# Shaping a nanobody against the cyclin-dependent kinases regulatory subunit

Target, the cyclin-dependent kinases regulatory subunit: MSRQPRLLSSSERARLEEFQEAIHYSTRYSDDTFEYRHVMLPKNMLKAIPRDYFNSETGTLRILLEEEWRGLGITQSLGWEHYETHAPEPHILLFKRNK

Starting nanobody, numbered sequentially along its chain: EVQLVESGGGVVQPGGSLRLSCAASGFPIDDYIMYWYRQAAGIERELIASINPVDLTNYVDSVKGRFTISRDNSENTMYLQMNSLRAEDTGLYYCARLPDLGYEGIRRRLPPKYYWGQGTLVTVSS

A model of the two together, with the target as the first chain:
């Protein structure tokens, strides 16, 4: 079941524009089941992301819907799903996709 | 070079208060999730509080309502205000920073290697 995305306002998007060229995309890697990729945001970009995009218990980004992470400026092909590991870093998003 | 230096520990009676400081150098503290841990004698370190780059805070249940984490970015210093102290709060208090694992650490699934301070001792005695 999908929830409704929390879309960014115009002013929120404007604050994020300056960081777009600094977003770093890893190469892909895989296991028997999934492809993986991680996306690293510049650390100062975190300060411009709305607080309700974070998990209050861990302090890392919450699991974002496709429209939400695309709204941050992350550009990648269809099928990627944001997921979380046990010790995520706050500026790194982990993605997986069926092979 | 990353360094974390705790201070402000001491001896206090039950019900008393202390304010701990964690002076950070080598990195801006508002770029990272920062943590307070404590360690009683013979026990593993226990996470007690955290603050993230957008000032979201979290606490373990045993300290909620009594402890407050905060930070002053201009001084590059994090604080732990501890009120209504109890004997079970006695221990060595550490500040910690989440590691930078980077691409290789994530891909290889390396365990996180936190940066730690040396600790500041808090003794709550009746």
């Amino acid at each position: 079941m999908s929830r409704q995305p929390r879309l960014l306002s115009s002013s929120e998007r404007a604050r994020l524009e300056e960081f777009q060229e600094a977003i770093h995309y890893s190469t892909r890697y895989s296991d028997d089941t999934f492809e993986y990729r991680h996306v690293m945001l510049p650390k100062n970009m975190l300060k411009a992301i709305p607080r309700d995009y974070f998990n209050s218990e861990t302090g890392t980004l919450r699991i974002l819907l496709e429209e939400e992470w695309r709204g941050l400026g992350i550009t990648q092909s269809l099928g990627w799903e944001h997921y979380e590991t046990h010790a995520p870093e706050p500026h790194i998003l982990l993605f997986k996709r069926n092979k | 070079e990353v360094q974390l230096v705790e201070s402000g520990g001491g001896v206090v009676q039950p019900g008393g208060s202390l304010r701990l400081s964690c002076a950070a150098s080598g990195f801006p503290i508002d770029d990272y999730i920062m943590y307070w841990y404590r360690q009683a004698a013979g026990i593993e370190r226990e996470l007690i509080a955290s603050i993230n780059p957008v000032d979201l805070t979290n606490y373990v249940d045993s300290v909620k309502g009594r402890f407050t984490i905060s930070r002053d970015n201009s001084e590059n210093t994090m604080y732990l205000q501890m009120n209504s102290l109890r004997a079970e709060d006695t221990g060595l208090y550490y500040c910690a920073r989440l590691p930078d694992l980077g691409y290789e650490g994530i891909r290889r699934r390396l365990p996180p290697k936190y940066y730690w301070g040396q600790g500041t001792l808090v003794t709550v005695s009746s």

All structures and effects described here are model predictions, and none has been tested experimentally.

## The CDR loops at the target surface

Q: With Y32Q+L101H+R109L in the binder, is predicted binding tightened or loosened?

A: Loosened greatly, by the look of it. In the parent, meaning the best design so far, Tyr32 of CDR1 rests against target Lys43. In CDR3, the Leu101 backbone hydrogen-bonds to target Glu89, and Arg109 grazes target Tyr36. The mutant cannot be placed reliably on the target, so the cause is unclear. The starting design remains the parent.

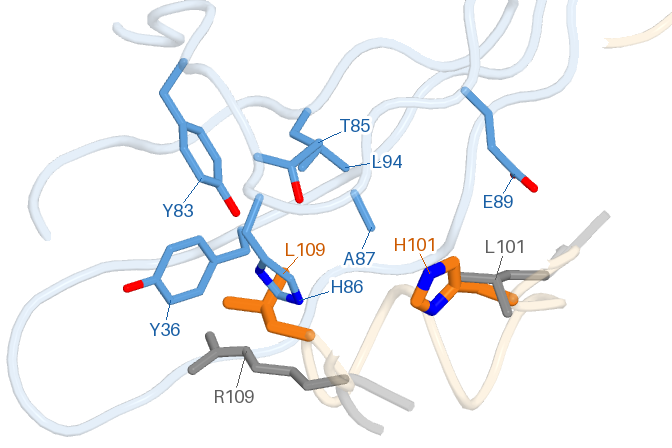
L101H+R109L near target Tyr36, Tyr83 and Glu89, with old side chains gray, new ones orange and target residues blue. The close-ups each come from a single predicted structure, whose polar contacts are dashed; the text counts only contacts that most of the models share.

Q: Would D55G+L101Q+Y103L be expected to disrupt binding?

A: Yes, predicted binding suffers, and the mutant's position is uncertain. The parent's Asp55, in CDR2, only brushes target Arg51, whereas its Tyr103, in CDR3, lies against target Ser26 and His38 and hydrogen-bonds to target Thr27. Leucine has neither ring nor hydroxyl, a plausible cost that cannot be separated from the other substitutions.

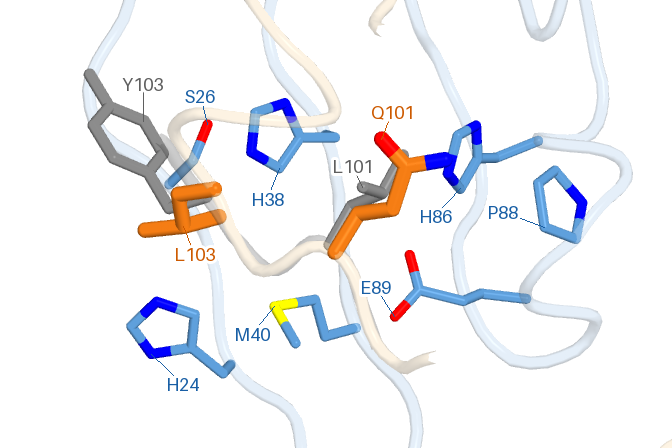
Y103L+L101Q beside target Ser26, His38, His86 and Glu89.

Q: Does Y32E+L98V+R107H weaken the modelled interaction?

A: Yes, it is predicted to weaken sharply, leaving no dependable bound structure. The parent sets Tyr32 against target Lys43, Leu98 of CDR3 against target Pro88 and Glu89, and Arg107 against target Tyr29. Each replacement is smaller, so lost packing may outweigh any attraction between the new glutamate and the target's lysine.

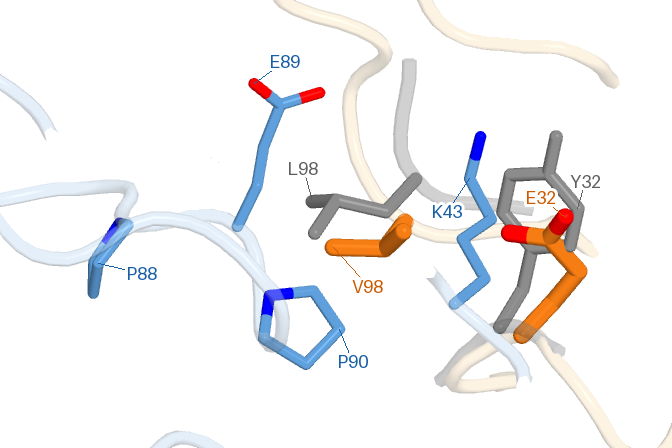
L98V+Y32E laid onto the parent's pose, near target Lys43, Pro88 and Glu89.

Q: Is the predicted effect of Y32N+L56V+Y103F on affinity enhancing, neutral or detrimental?

A: Strongly detrimental, in the model. Asparagine removes the ring next to target Lys43, valine shortens the CDR2 side chain covering target Arg51 and Phe54, and phenylalanine lacks the hydroxyl for bonding to target Thr27. Without a trustworthy arrangement of the complex, no single substitution can be blamed.

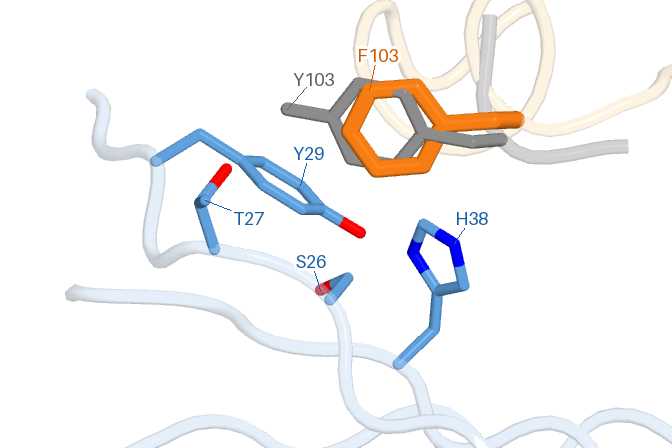
Y103F among target Ser26, Thr27, Tyr29 and His38.

Q: True or false: the L56E+R107Y mutant and the parent are predicted to bind about equally?

A: False; the mutant is expected to bind far worse and finds no clear placement. Glutamate at binder position 56 could in principle pair with target Arg51, but it also brings charge to target Phe54, where leucine offers a nonpolar surface. Replacing the binder arginine that leans on target Tyr29 may contribute too.

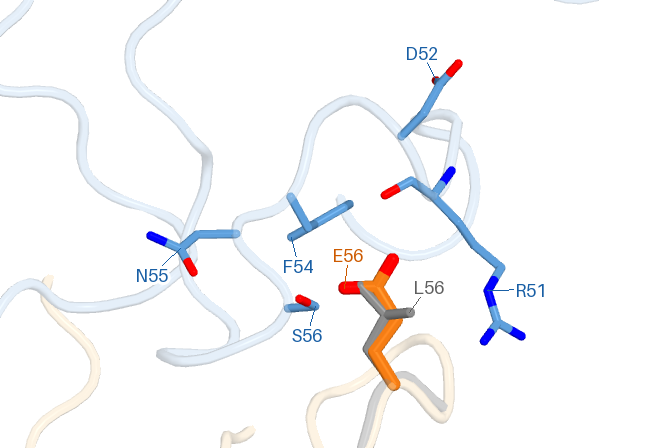
L56E laid onto the parent's pose, beside target Arg51 and Phe54.

Q: With L101H+R107Y, is computed binding tightened or loosened?

A: Loosened, the model suggests. Binder His101 keeps the backbone hydrogen bond to target Glu89, which needs no particular side chain, and adds contact with target Ala87. However, binder Tyr107 gives up target Tyr29 and merely skims target Ser30, while binder Tyr103 loses target Ser26 and Thr27. These losses along CDR3 seem to outweigh the gain.

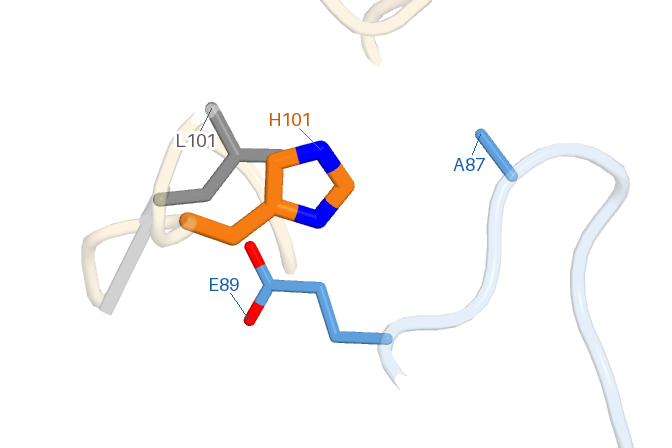
L101H next to target Ala87 and Glu89.

## Around the target's Lys47 to Gly59 stretch

Q: Would I33Q+L56I+I106L disrupt predicted binding?

A: Yes, severely, and the model settles on no convincing complex. The parent's Ile33, in CDR1, nestles against target Gly59 and Pro90, a spot that polar glutamine may suit poorly. The other swaps keep their nonpolar character but change shape: at binder position 56 against target Arg51 and Phe54, and at 106 against target His38 and Ile92.

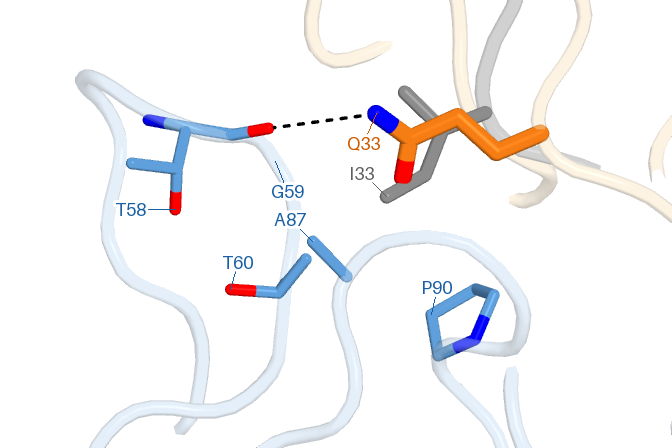
I33Q near target Gly59, Ala87 and Pro90.

Q: Does V54A+L101F+G102P weaken the computed interaction?

A: Yes, predicted binding is much weaker, with no reliable geometry to inspect. The parent's Val54, in CDR2, fits against target Arg51 and Phe54, and alanine would fill less of that space. Near target Glu89, phenylalanine adds bulk and proline restricts a formerly flexible glycine backbone. Any of these could be responsible.

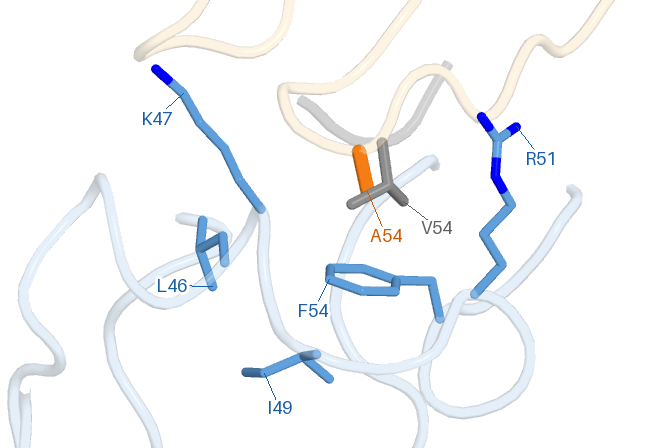
V54A beside target Lys47, Arg51 and Phe54.

Q: How would you classify N52Y+L98Y+Y103S for predicted affinity: enhancing, neutral or detrimental?

A: Detrimental, by a wide computed margin. The parent's compact Asn52, in CDR2, hydrogen-bonds to the backbone of target Gly59. Tyrosines may crowd both this site and the one by target Pro88, while serine removes the ring lying on target His38. This is inference, since the mutant's bound position is unresolved.

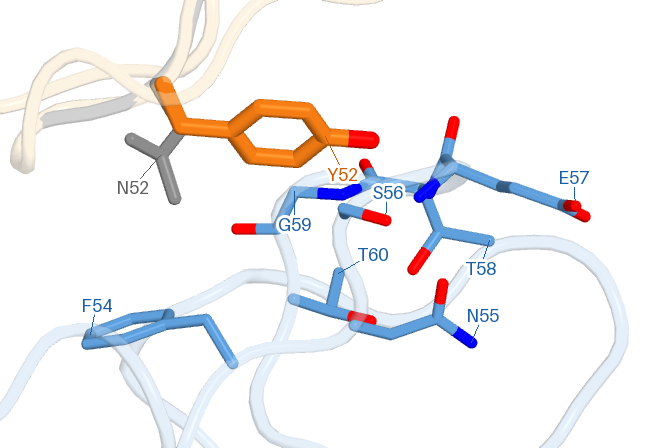
N52Y laid onto the parent's pose, near target Glu57, Thr58 and Gly59.

Q: Claim: V54W+L56Y+N58R leaves predicted binding about equal to the parent's. True or false?

A: False; modelled binding is far worse, and no credible fit emerges. Large aromatics replace the binder's compact valine and leucine at target Arg51 and Phe54, possibly overfilling the patch. Arginine also replaces binder Asn58, whose short amide hydrogen-bonds to the backbone of target Glu57.

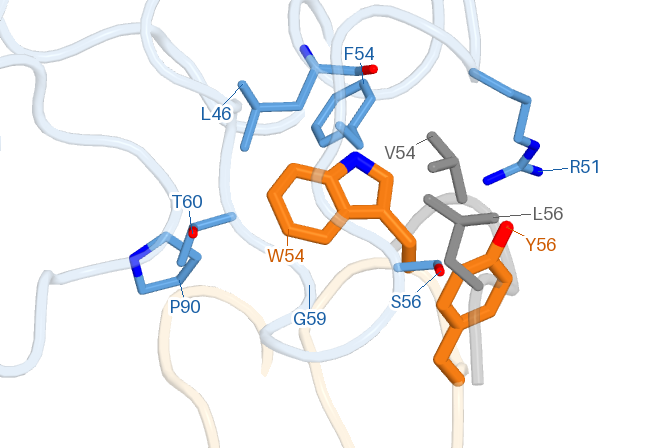
V54W+L56Y near target Leu46, Arg51 and Phe54.

## CDR3 near target Glu89, and the CDR2 contacts

Q: With P99E+D100P+L101Q, is predicted binding tightened or loosened?

A: Tightened greatly, by the model's account, and this mutant becomes the parent. Binder Asp100 forms a salt bridge with target Lys43 but sits close to the similarly negative target Glu89. Proline removes both attraction and repulsion, and the relief may matter more. Binder Glu99, like the proline it replaces, hardly reaches Glu89, and Gln101 retains the backbone bond to it. Binder Arg109 also gains a hydrogen bond to target Tyr83. The credit belongs to the set.

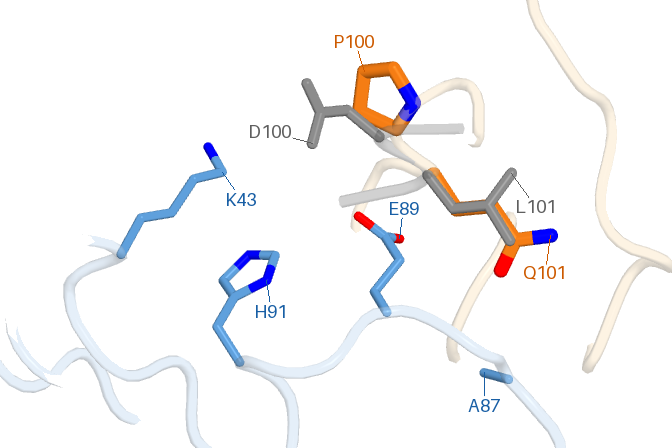
L101Q+D100P beside target Lys43, Ala87 and Glu89.

Q: Would P53L+V54E be expected to disrupt this parent's binding?

A: Yes, predicted binding is badly disrupted, leaving no well-defined complex. The parent's Pro53 touches target Leu46, and its Val54 sits among target Lys47, Arg51 and Phe54. Despite the positive charges nearby, this site may favor compact nonpolar packing over glutamate. Losing proline's rigidity could also unsettle CDR2.

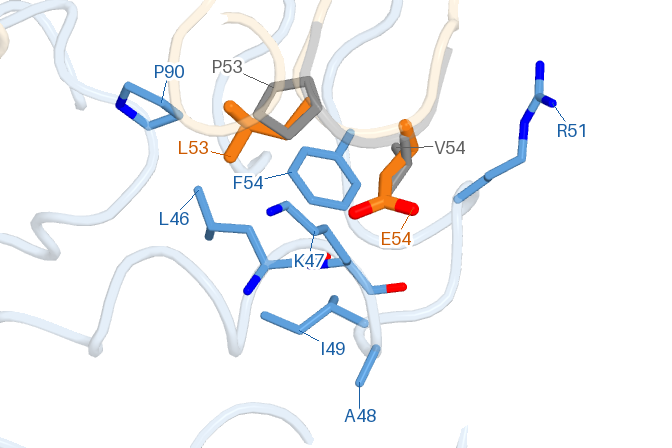
V54E+P53L laid onto the parent's pose, near target Leu46, Lys47, Arg51 and Phe54.

Q: Does N58Y+R109I weaken the modelled interaction?

A: Yes, it is predicted to be far weaker. The substitutions remove the binder side chains that hydrogen-bond to the target's Glu57 backbone and Tyr83. The mutant has no dependable placement, so the contacts cannot show whether lost bonds or the new shapes are the problem.

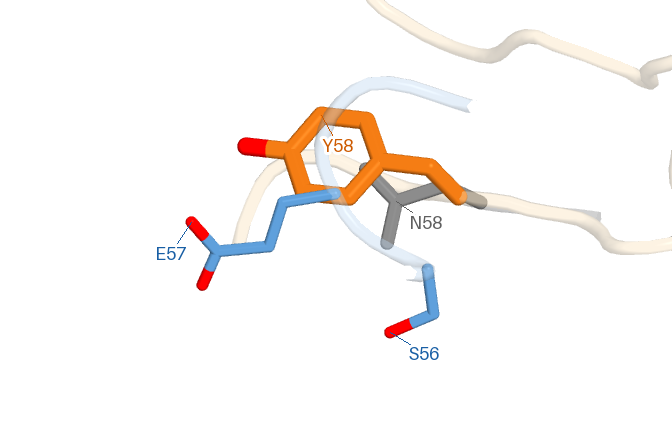
N58Y beside target Ser56 and Glu57.

Q: Is N58V+L98H enhancing, neutral or detrimental for predicted affinity?

A: About neutral in the model, so the parent stays. Binder Val58 loses the hydrogen bond to target Glu57 but rests against it and target Thr58. Binder His98 trades packing with target Glu89 for a hydrogen bond to the target's Pro88 backbone, and binder Ile33 loses target Gly59. Gains and losses may cancel, which suggests that the Asn58 bond is dispensable here.

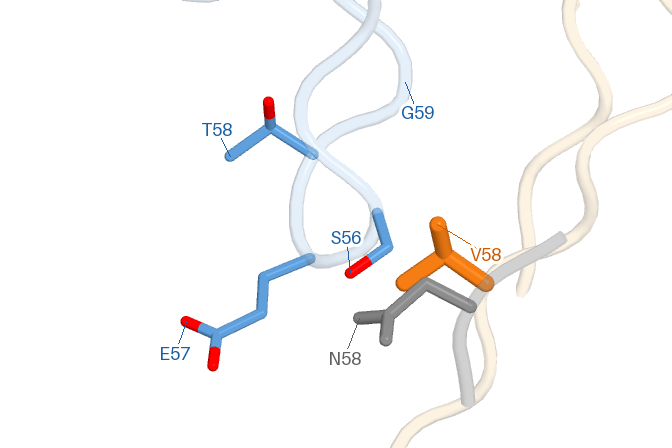
N58V near target Glu57, Thr58 and Gly59.

## CDR3 at target Tyr29 and His38

Q: True or false: Y103F+R109Y and the parent are predicted to bind about equally?

A: False; the mutant is predicted to bind far better and becomes the parent. Binder Phe103 loses the hydrogen bond to target Thr27 but keeps its ring against target Ser26, Tyr29 and His38. Binder Tyr109 gives up target Tyr83 and finds no steady partner. Elsewhere, binder Ile33 and Leu98 gain target Ala87, and binder Pro100 settles against target Glu89, although Tyr32 stops packing against target Lys43.

A closer overall fit may explain the gain, but neither substitution is isolated. Y103F also belongs to an earlier losing mutant, so its context evidently matters.

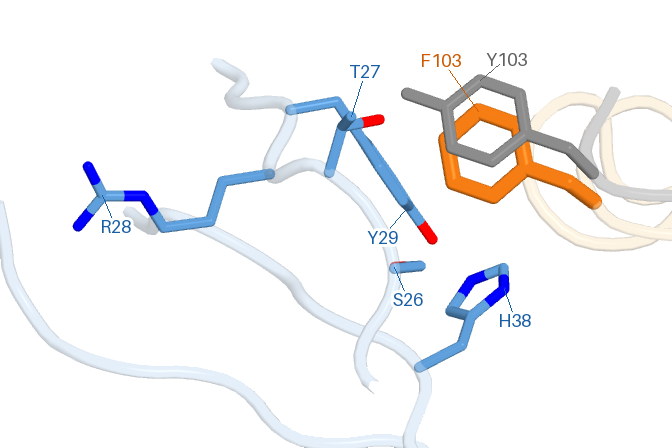
Y103F beside target Ser26, Thr27, Tyr29 and His38.

Q: With L56E+F103L, is modelled binding tightened or loosened?

A: Loosened drastically, according to the prediction, with no clear bound arrangement. Glutamate again replaces the binder leucine covering target Arg51 and Phe54, while the ring facing target Ser26, Tyr29 and His38 disappears. Both patches may suffer.

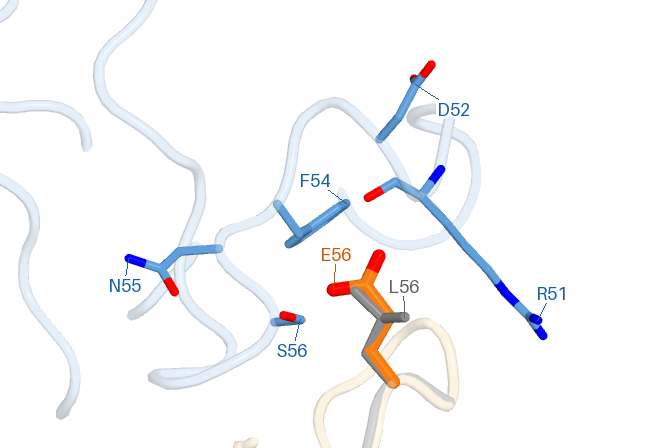
L56E laid onto the parent's pose, near target Arg51, Asp52 and Phe54.

Q: Would Q101L+F103L disrupt predicted binding?

A: Yes, computed binding is far worse. The parent's Gln101 both touches and hydrogen-bonds to target His86, whereas leucine keeps only the backbone bond to target Glu89. Binder Leu103 reaches target His38 but no longer Ser26 or Tyr29, and binder Gly102 loses its backbone bond to target Glu89. The amide and the ring both appear useful, though their shares are unknown.

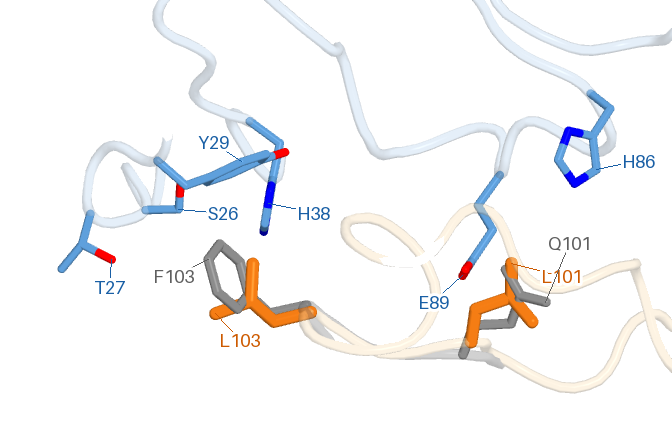
F103L+Q101L among target Ser26, Tyr29, His38, His86 and Glu89.

## The whole interface

The best design carries P99E+D100P+L101Q+Y103F+R109Y and is predicted, with a confidently modelled interface, to bind far better than the start.

Its sequence: EVQLVESGGGVVQPGGSLRLSCAASGFPIDDYIMYWYRQAAGIERELIASINPVDLTNYVDSVKGRFTISRDNSENTMYLQMNSLRAEDTGLYYCARLEPQGFEGIRRYLPPKYYWGQGTLVTVSS

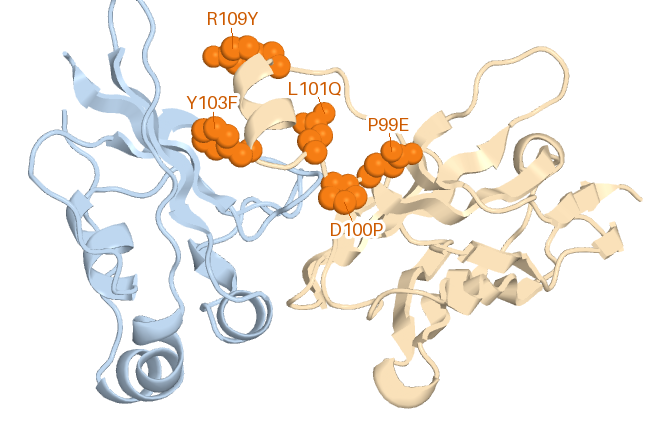
The final complex, with the target pale blue, the binder pale orange and side chains that differ from the start as orange spheres.

In the binder's CDR3, the predictions favor an aromatic ring at 103 against target Ser26, Tyr29 and His38, with no hydroxyl needed. They favor glutamine at 101 for target His86, an uncharged proline at 100 beside target Glu89, and backbone bonds from 101 and 102 to that glutamate. Binder Leu98 covers target Ala87 and Pro88, Ile106 meets target His38, His86, Ile92 and Leu94, and Arg107 leans on target Tyr29.

In CDR1 and CDR2, the favored design keeps modest nonpolar side chains: Ile33 at target Gly59 and Pro90, Pro53 at target Leu46, and Val54 and Leu56 at target Arg51 and Phe54. Around them, binder Asp30 and Asp31 pair with target Lys47 and Asp55 with target Arg51, while binder Tyr32 and Asn52 hydrogen-bond to target Lys43 and the Gly59 backbone, respectively. Binder positions 58 and 98 tolerate valine and histidine together.

The predictions argue against bulky aromatics or acidic residues at binder positions 54 and 56, against losing the rings at 32 and 103, and probably against a negative charge at 100. Because every mutant combines substitutions, these preferences remain inferences about individual positions.